# Mutating a minibinder against a Streptomyces FHA domain-containing protein

Target, an FHA domain-containing protein from Streptomyces (possibly one domain of it): MSRNHHFHLDRGDHSITVNVGPGRTGGIELLVDGKVIEYRREHGTGTTVLNGQLPDDPARAFVVRVHQPHLVRVKPGCTLELDGVELPMPERYTAF

Starting minibinder, 87 residues: SSEEELARLIALLDAQTTKEGKLKVADQIVAVLEKAPYTKEVQKLFRKARGKITLFLTVNPELGREHPQFMRKFAVLDAEFDAALAQ

This is the structural model for those sequences.
Amino acid sequence: MSRNHHFHLDRGDHSITVNVGPGRTGGIELLVDGKVIEYRREHGTGTTVLNGQLPDDPARAFVVRVHQPHLVRVKPGCTLELDGVELPMPERYTAF
Amino acid sequence: SSEEELARLIALLDAQTTKEGKLKVADQIVAVLEKAPYTKEVQKLFRKARGKITLFLTVNPELGREHPQFMRKFAVLDAEFDAALAQ
């Protein structure tokens, strides 16, 4: 069963969120500080790459990679590459 | 000041343990921002609050449907801060 997936990470004073729609055909949104800055209507499996910038002075470029595996039971994953370091982005769930 | 109050309310938002409490604090943040000057620090605090509130609403999608008045105020505020940036 496919669901929406929400990945989130705070970096300094900034929020980075990636929303992945259901299944392999769902869209992918990238948000910085709650505002959508990139969208992909990607279909299929593998890695989708989204580029963004944190609004620092100077701006700090980053790359998000969303991994959508072929196997239905394997969940998608997400990583953030910032300043040459690649970090996992934890999934967030309904809270409370 | 508006800046001090916003920083305090943002910390209080993180501390809430119920959806109702979180939304109540979110509404307080919006109320302060509606009256605040468009200083660089207020704009920075707005973006920080927007990130937290947007994530909260995304993972709890029923809240937007149940609280249309809040959603309208939040959208208006977002548009006003975007316009202030563009000058």

The target site spans strand residues, including H6, H8, S15 and K35, and loop residues, including D13, D33, G34 and the tail from R92 to F96. The binder meets it mainly through helix 3. All structures and binding outcomes here are predictions, with no affinity measurements behind them.

Every mutation is in the binder. Each mutant is made from and compared with the running best, initially the starting design.

## Mutant 1

Q: With K to H at position 22 and G to K at position 51, is binding tightened or loosened?

A: Greatly loosened, the prediction says, so neither is kept. Binder K22 originally touches target F96, while G51 grazes target S15, D33 and G34. The mutant cannot be placed reliably. Lysine may crowd the space glycine leaves, but the two effects are not separated.

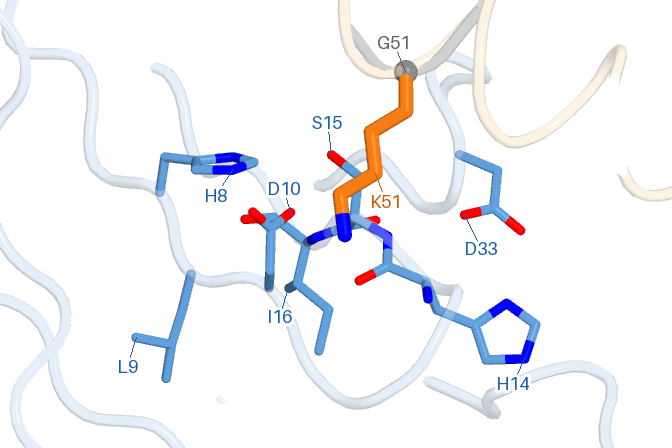
G to K at position 51, overlaid on the earlier pose near target H8, S15 and D33, with the old side chain gray, the new orange and target residues blue. Here and below, any dashes link polar atoms that lie close in one sampled model; the text goes by what most predictions agree on, which may be fewer bonds.

## Mutant 2

Q: Can I order D to W at position 82 without worrying about losing binding?

A: No, predicted binding drops sharply, and D82 stays. This helix 5 aspartate forms a salt bridge with target K35, whereas the mutant has no dependable bound structure. Lost charge pairing or tryptophan's bulk could be responsible.

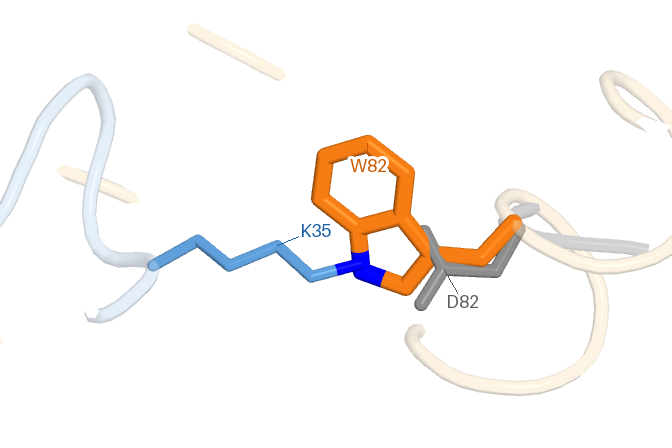
D to W at position 82, overlaid on the earlier pose beside target K35.

## Mutant 3

Q: Does K to R at position 19 render the binder less effective at binding?

A: No, it is predicted to be about equally effective, and K19 stays. Both long, positive side chains reach from helix 2 to target F96, so the swap appears to preserve the contact.

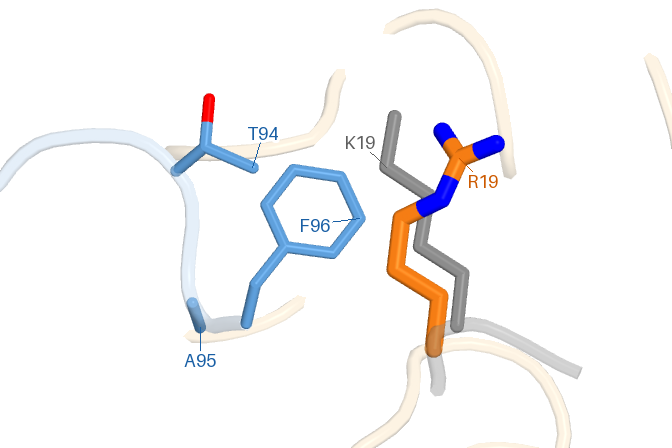
K to R at position 19, with target T94, A95 and F96.

## Mutant 4

Q: With T to E at position 58, is binding tightened or loosened?

A: Loosened, by the look of the model, so T58 stays. On helix 3, threonine rests against target H6. Glutamate instead hydrogen-bonds to target N19 but lies near target E29. Repulsion between the acids and the lost contact may outweigh the new bond.

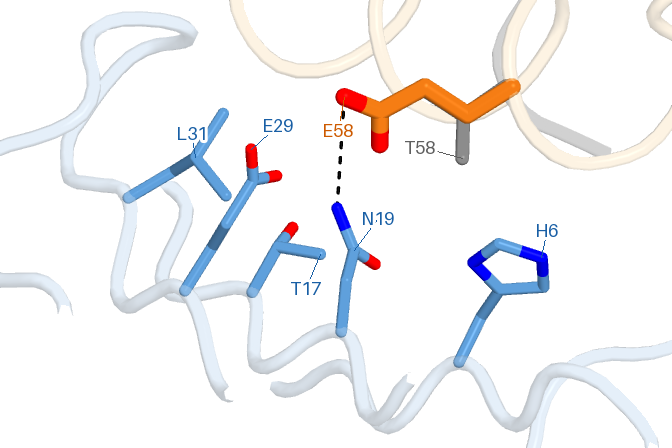
T to E at position 58, with target H6, N19 and E29.

## Mutant 5

Q: Can I order V to A at position 42 and E to K at position 66 without losing binding?

A: Yes, binding is expected to hold steady, though neither is carried forward. These positions, in helices 3 and 4, make no lasting target contact before or after, which fits the outcome.

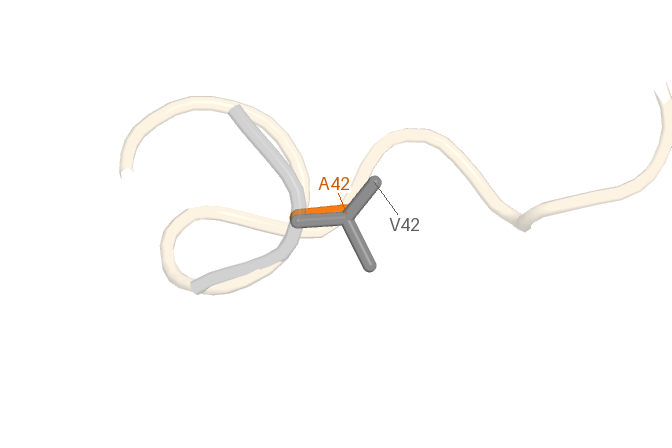
V to A at position 42, with no target residue close enough to draw.

## Mutant 6

Q: Does R to Y at position 50 render the binder less effective?

A: Yes, far less effective in the prediction, so R50 stays. This helix 3 arginine lies against target D33, G34 and K35 and hydrogen-bonds to the D33 backbone. Tyrosine keeps the packing but loses the bond. That bond probably matters, since neither removing a positive charge near target K35 nor a new contact between binder R47 and target P55 compensates.

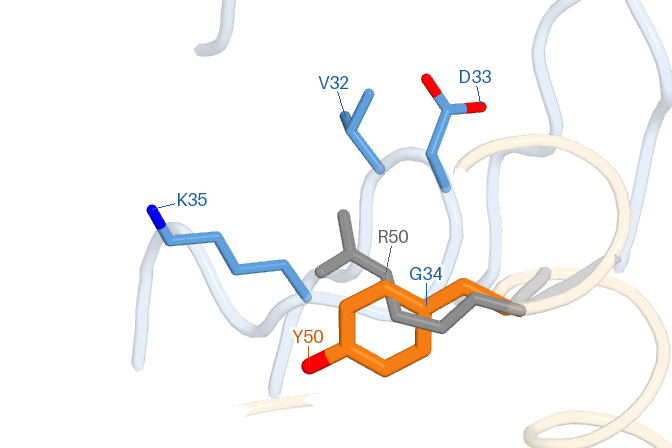
R to Y at position 50, with target V32, D33, G34 and K35.

## Mutant 7

Q: With R to K at position 50 and V to D at position 59, is binding tightened or loosened?

A: Greatly loosened, as modelled, and both are discarded. No trustworthy complex emerges. Lysine may not reproduce arginine's bond to the target D33 backbone, and aspartate puts a charge where helix 3's nonpolar V59 meets target H6. Either could be at fault.

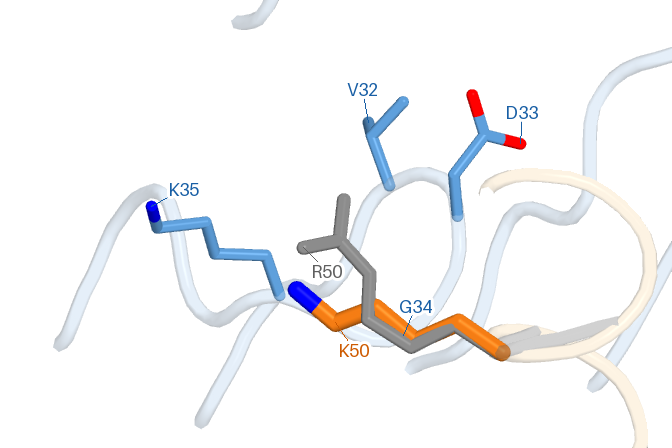
R to K at position 50, overlaid on the earlier pose near target D33, G34 and K35.

## Mutant 8

Q: Can I order F to W at position 56 and V to Q at position 59 without risking binding?

A: No, computed binding falls steeply, so neither is kept. Binder F56 and V59 touch target F96 and H6 respectively, but the mutant's placement is uncertain. The larger ring, the polar amide or both may disturb this packing.

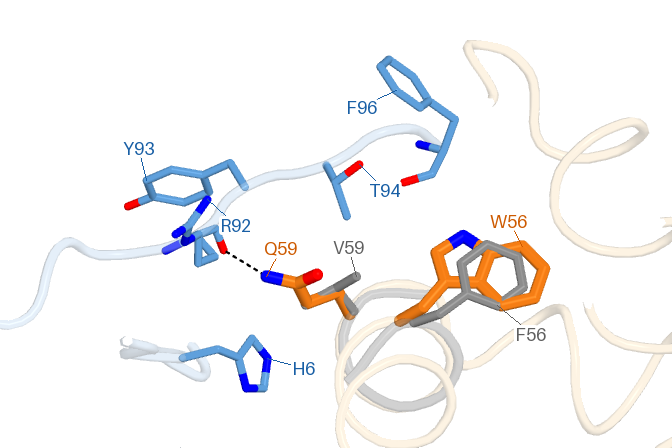
V to Q at position 59 and F to W at position 56, with target H6, R92, Y93 and F96.

## Mutant 9

Q: Does Y to K at position 38 render the binder less effective?

A: No, it is predicted to be more effective and becomes the running best. Neither residue at this loop position holds a target contact, and binder K19 loses touch with target F96. The contacts do not explain the gain.

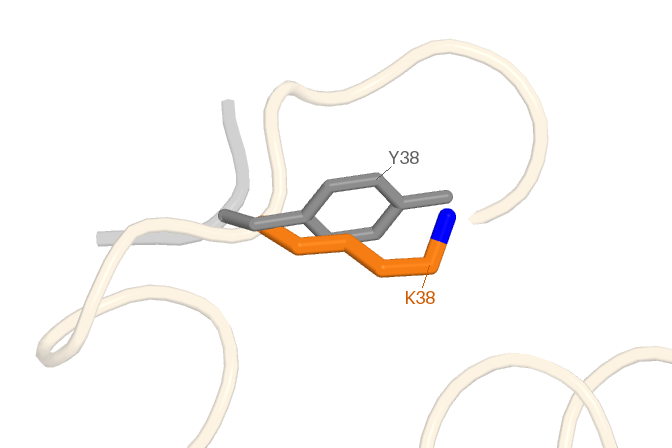
Y to K at position 38, with no target residue near enough to show.

## Mutant 10

Q: With L to R at position 55, is binding tightened or loosened?

A: Loosened, going by the prediction, so L55 stays. This helix 3 leucine leans on target H8, and arginine keeps that contact while adding a hydrogen bond. Binder K19 regains target F96, but binder T58 loses target H6. A longer, charged side chain may unsettle the neighbouring fit.

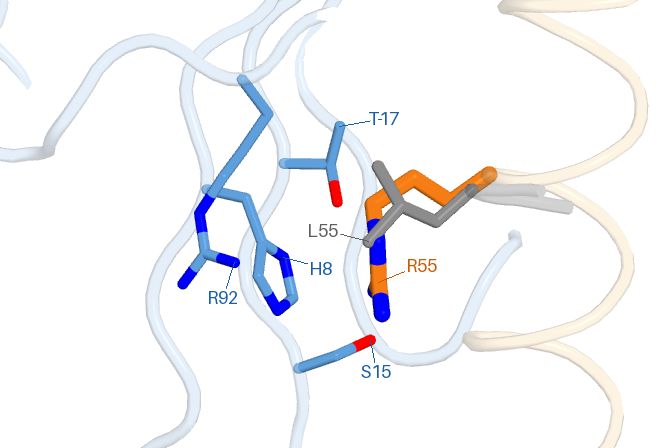
L to R at position 55, with target H8, S15, T17 and R92.

## Mutant 11

Q: Can I order L to F at position 13 and V to L at position 59 without losing binding?

A: Yes, binding is expected to improve, and both join the running best. Position 13, in helix 1, has no persistent target contact either way. Binder V59, by now touching target H6, Y93, T94 and A95, gives way to a leucine against target H6, R92 and Y93. Binder K19 also gains contact with target F96, and binder K48 a salt bridge with target D13. Leucine's reach may help, but this pair does not isolate it.

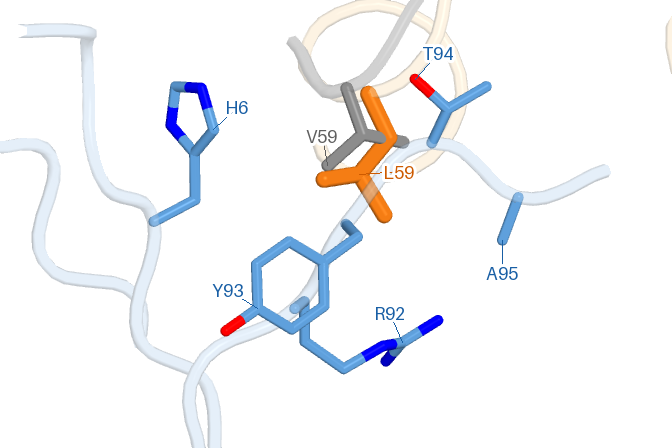
V to L at position 59, with target H6, R92 and Y93.

## Mutant 12

Q: Does G to K at position 51 with F to Y at position 56 render the binder less effective?

A: Yes, far less effective as computed, and neither is kept. The model finds no convincing bound arrangement. As in mutant 1, lysine may not fit where glycine skims target S15, D33 and G34, although the added hydroxyl near target F96 could contribute.

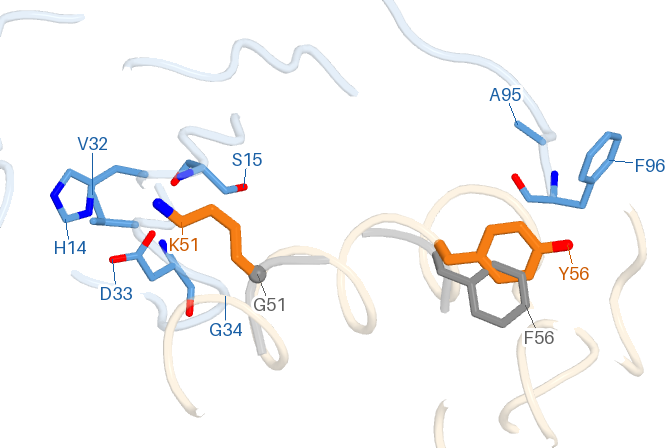
G to K at position 51 and F to Y at position 56, overlaid on the earlier pose near target S15, D33, G34 and F96.

## Mutant 13

Q: With E to K at position 66 alone, is binding tightened or loosened?

A: Seemingly neither, in the prediction, so E66 stays. Neither side chain engages the target steadily, echoing mutant 5. Binder F56 loses its contact with target F96 at no evident cost.

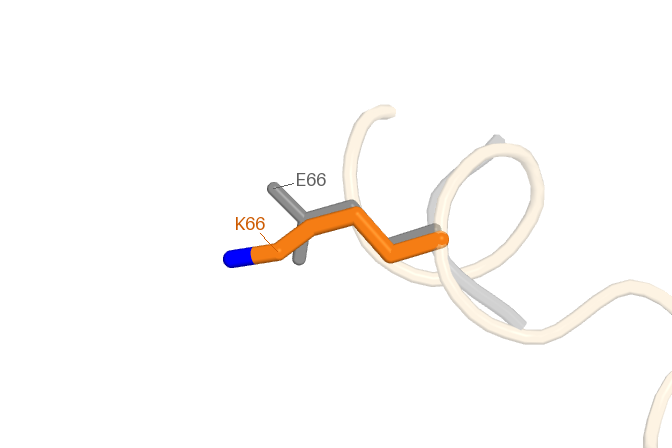
E to K at position 66, with no target residue within drawing range.

## Mutant 14

Q: Can I order A to E at position 11 and L to V at position 59 without risking binding?

A: No, predicted binding drops, and both are discarded. Position 11, in helix 1, stays out of steady contact. Valine keeps target H6 but loses target R92 and Y93, while binder L55 picks up target R92. With mutant 11, this points toward leucine at 59, though both comparisons include a second mutation.

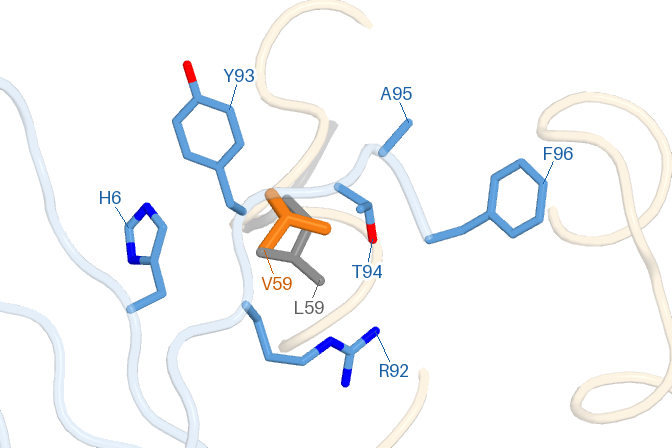
L to V at position 59, with target H6, R92 and Y93.

## Mutant 15

Q: Does G to N at position 51 render the binder less effective?

A: Yes, far less effective in the model, so G51 stays. Where glycine only brushes the surface, asparagine presses against target S15 and D33 and hydrogen-bonds to the serine. Binder L59 gains target T94 and A95, but binder K48 loses its salt bridge with target D13. Together with both lysine mutants, this suggests that helix 3 needs minimal bulk here to seat well.

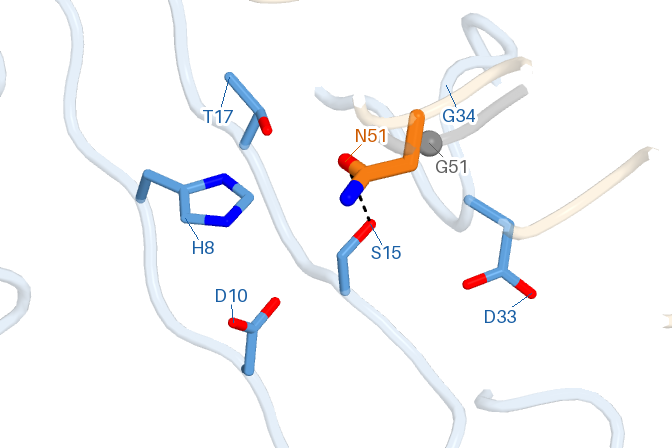
G to N at position 51, with target S15, D33 and G34.

## Mutant 16

Q: With M to P at position 71, is binding tightened or loosened?

A: Tightened, the prediction says, making this the running best. Neither residue keeps contact with the target, but target K35 switches its salt bridge from binder D82 to D78. Proline restricts the backbone and may reposition helix 5, where all three binder positions sit.

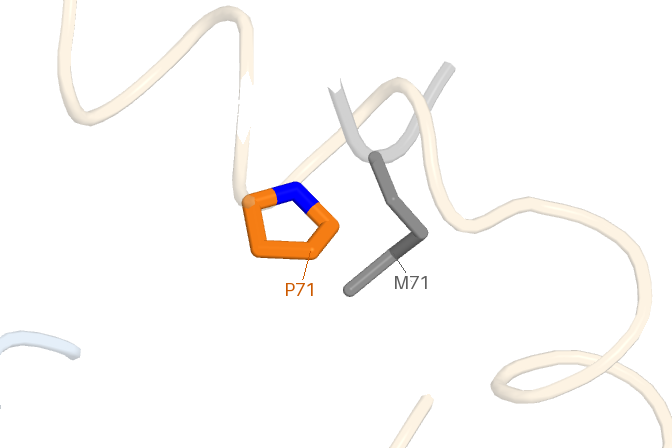
M to P at position 71, with the old binder overlaid on the new pose and no target residue close enough to draw.

## The best design

Mutant 16 ranks highest, with far better predicted binding than the start. It carries L to F at position 13, Y to K at position 38, V to L at position 59 and M to P at position 71.

Final sequence: SSEEELARLIALFDAQTTKEGKLKVADQIVAVLEKAPKTKEVQKLFRKARGKITLFLTLNPELGREHPQFPRKFAVLDAEFDAALAQ

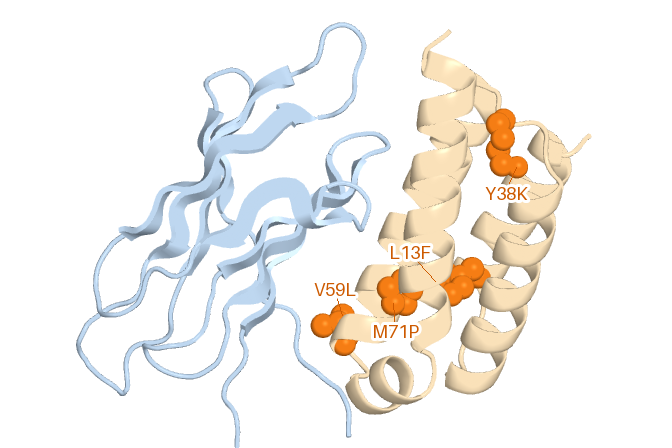
The final complex, with the target pale blue, the binder pale orange and side chains that differ from the start as orange spheres.

## What this target wants from a binder

The predictions favor a closely seated helix 3, with glycine at 51 and arginine at 50 to hydrogen-bond to the target D33 backbone. They favor leucine at 55 against target H8, threonine at 58 against target H6, and probably leucine at 59, which in the final complex meets target H6 and R92 and makes a backbone hydrogen bond with target A95.

Around this core, binder R47 touches target D33 and P55, binder T54 meets target G34, and binder P61 meets target T94. Opposite charges complete the interface: binder K48 pairs with target D13, and a helix 5 aspartate with target K35.

The predictions argue against bulk at 51, tyrosine at 50, arginine at 55, glutamate at 58, tryptophan at 82 and, less certainly, polar residues at 59. New hydrogen bonds at 51, 55 and 58 all accompany weaker predicted binding, so preserving the fit appears to matter more than adding a bond.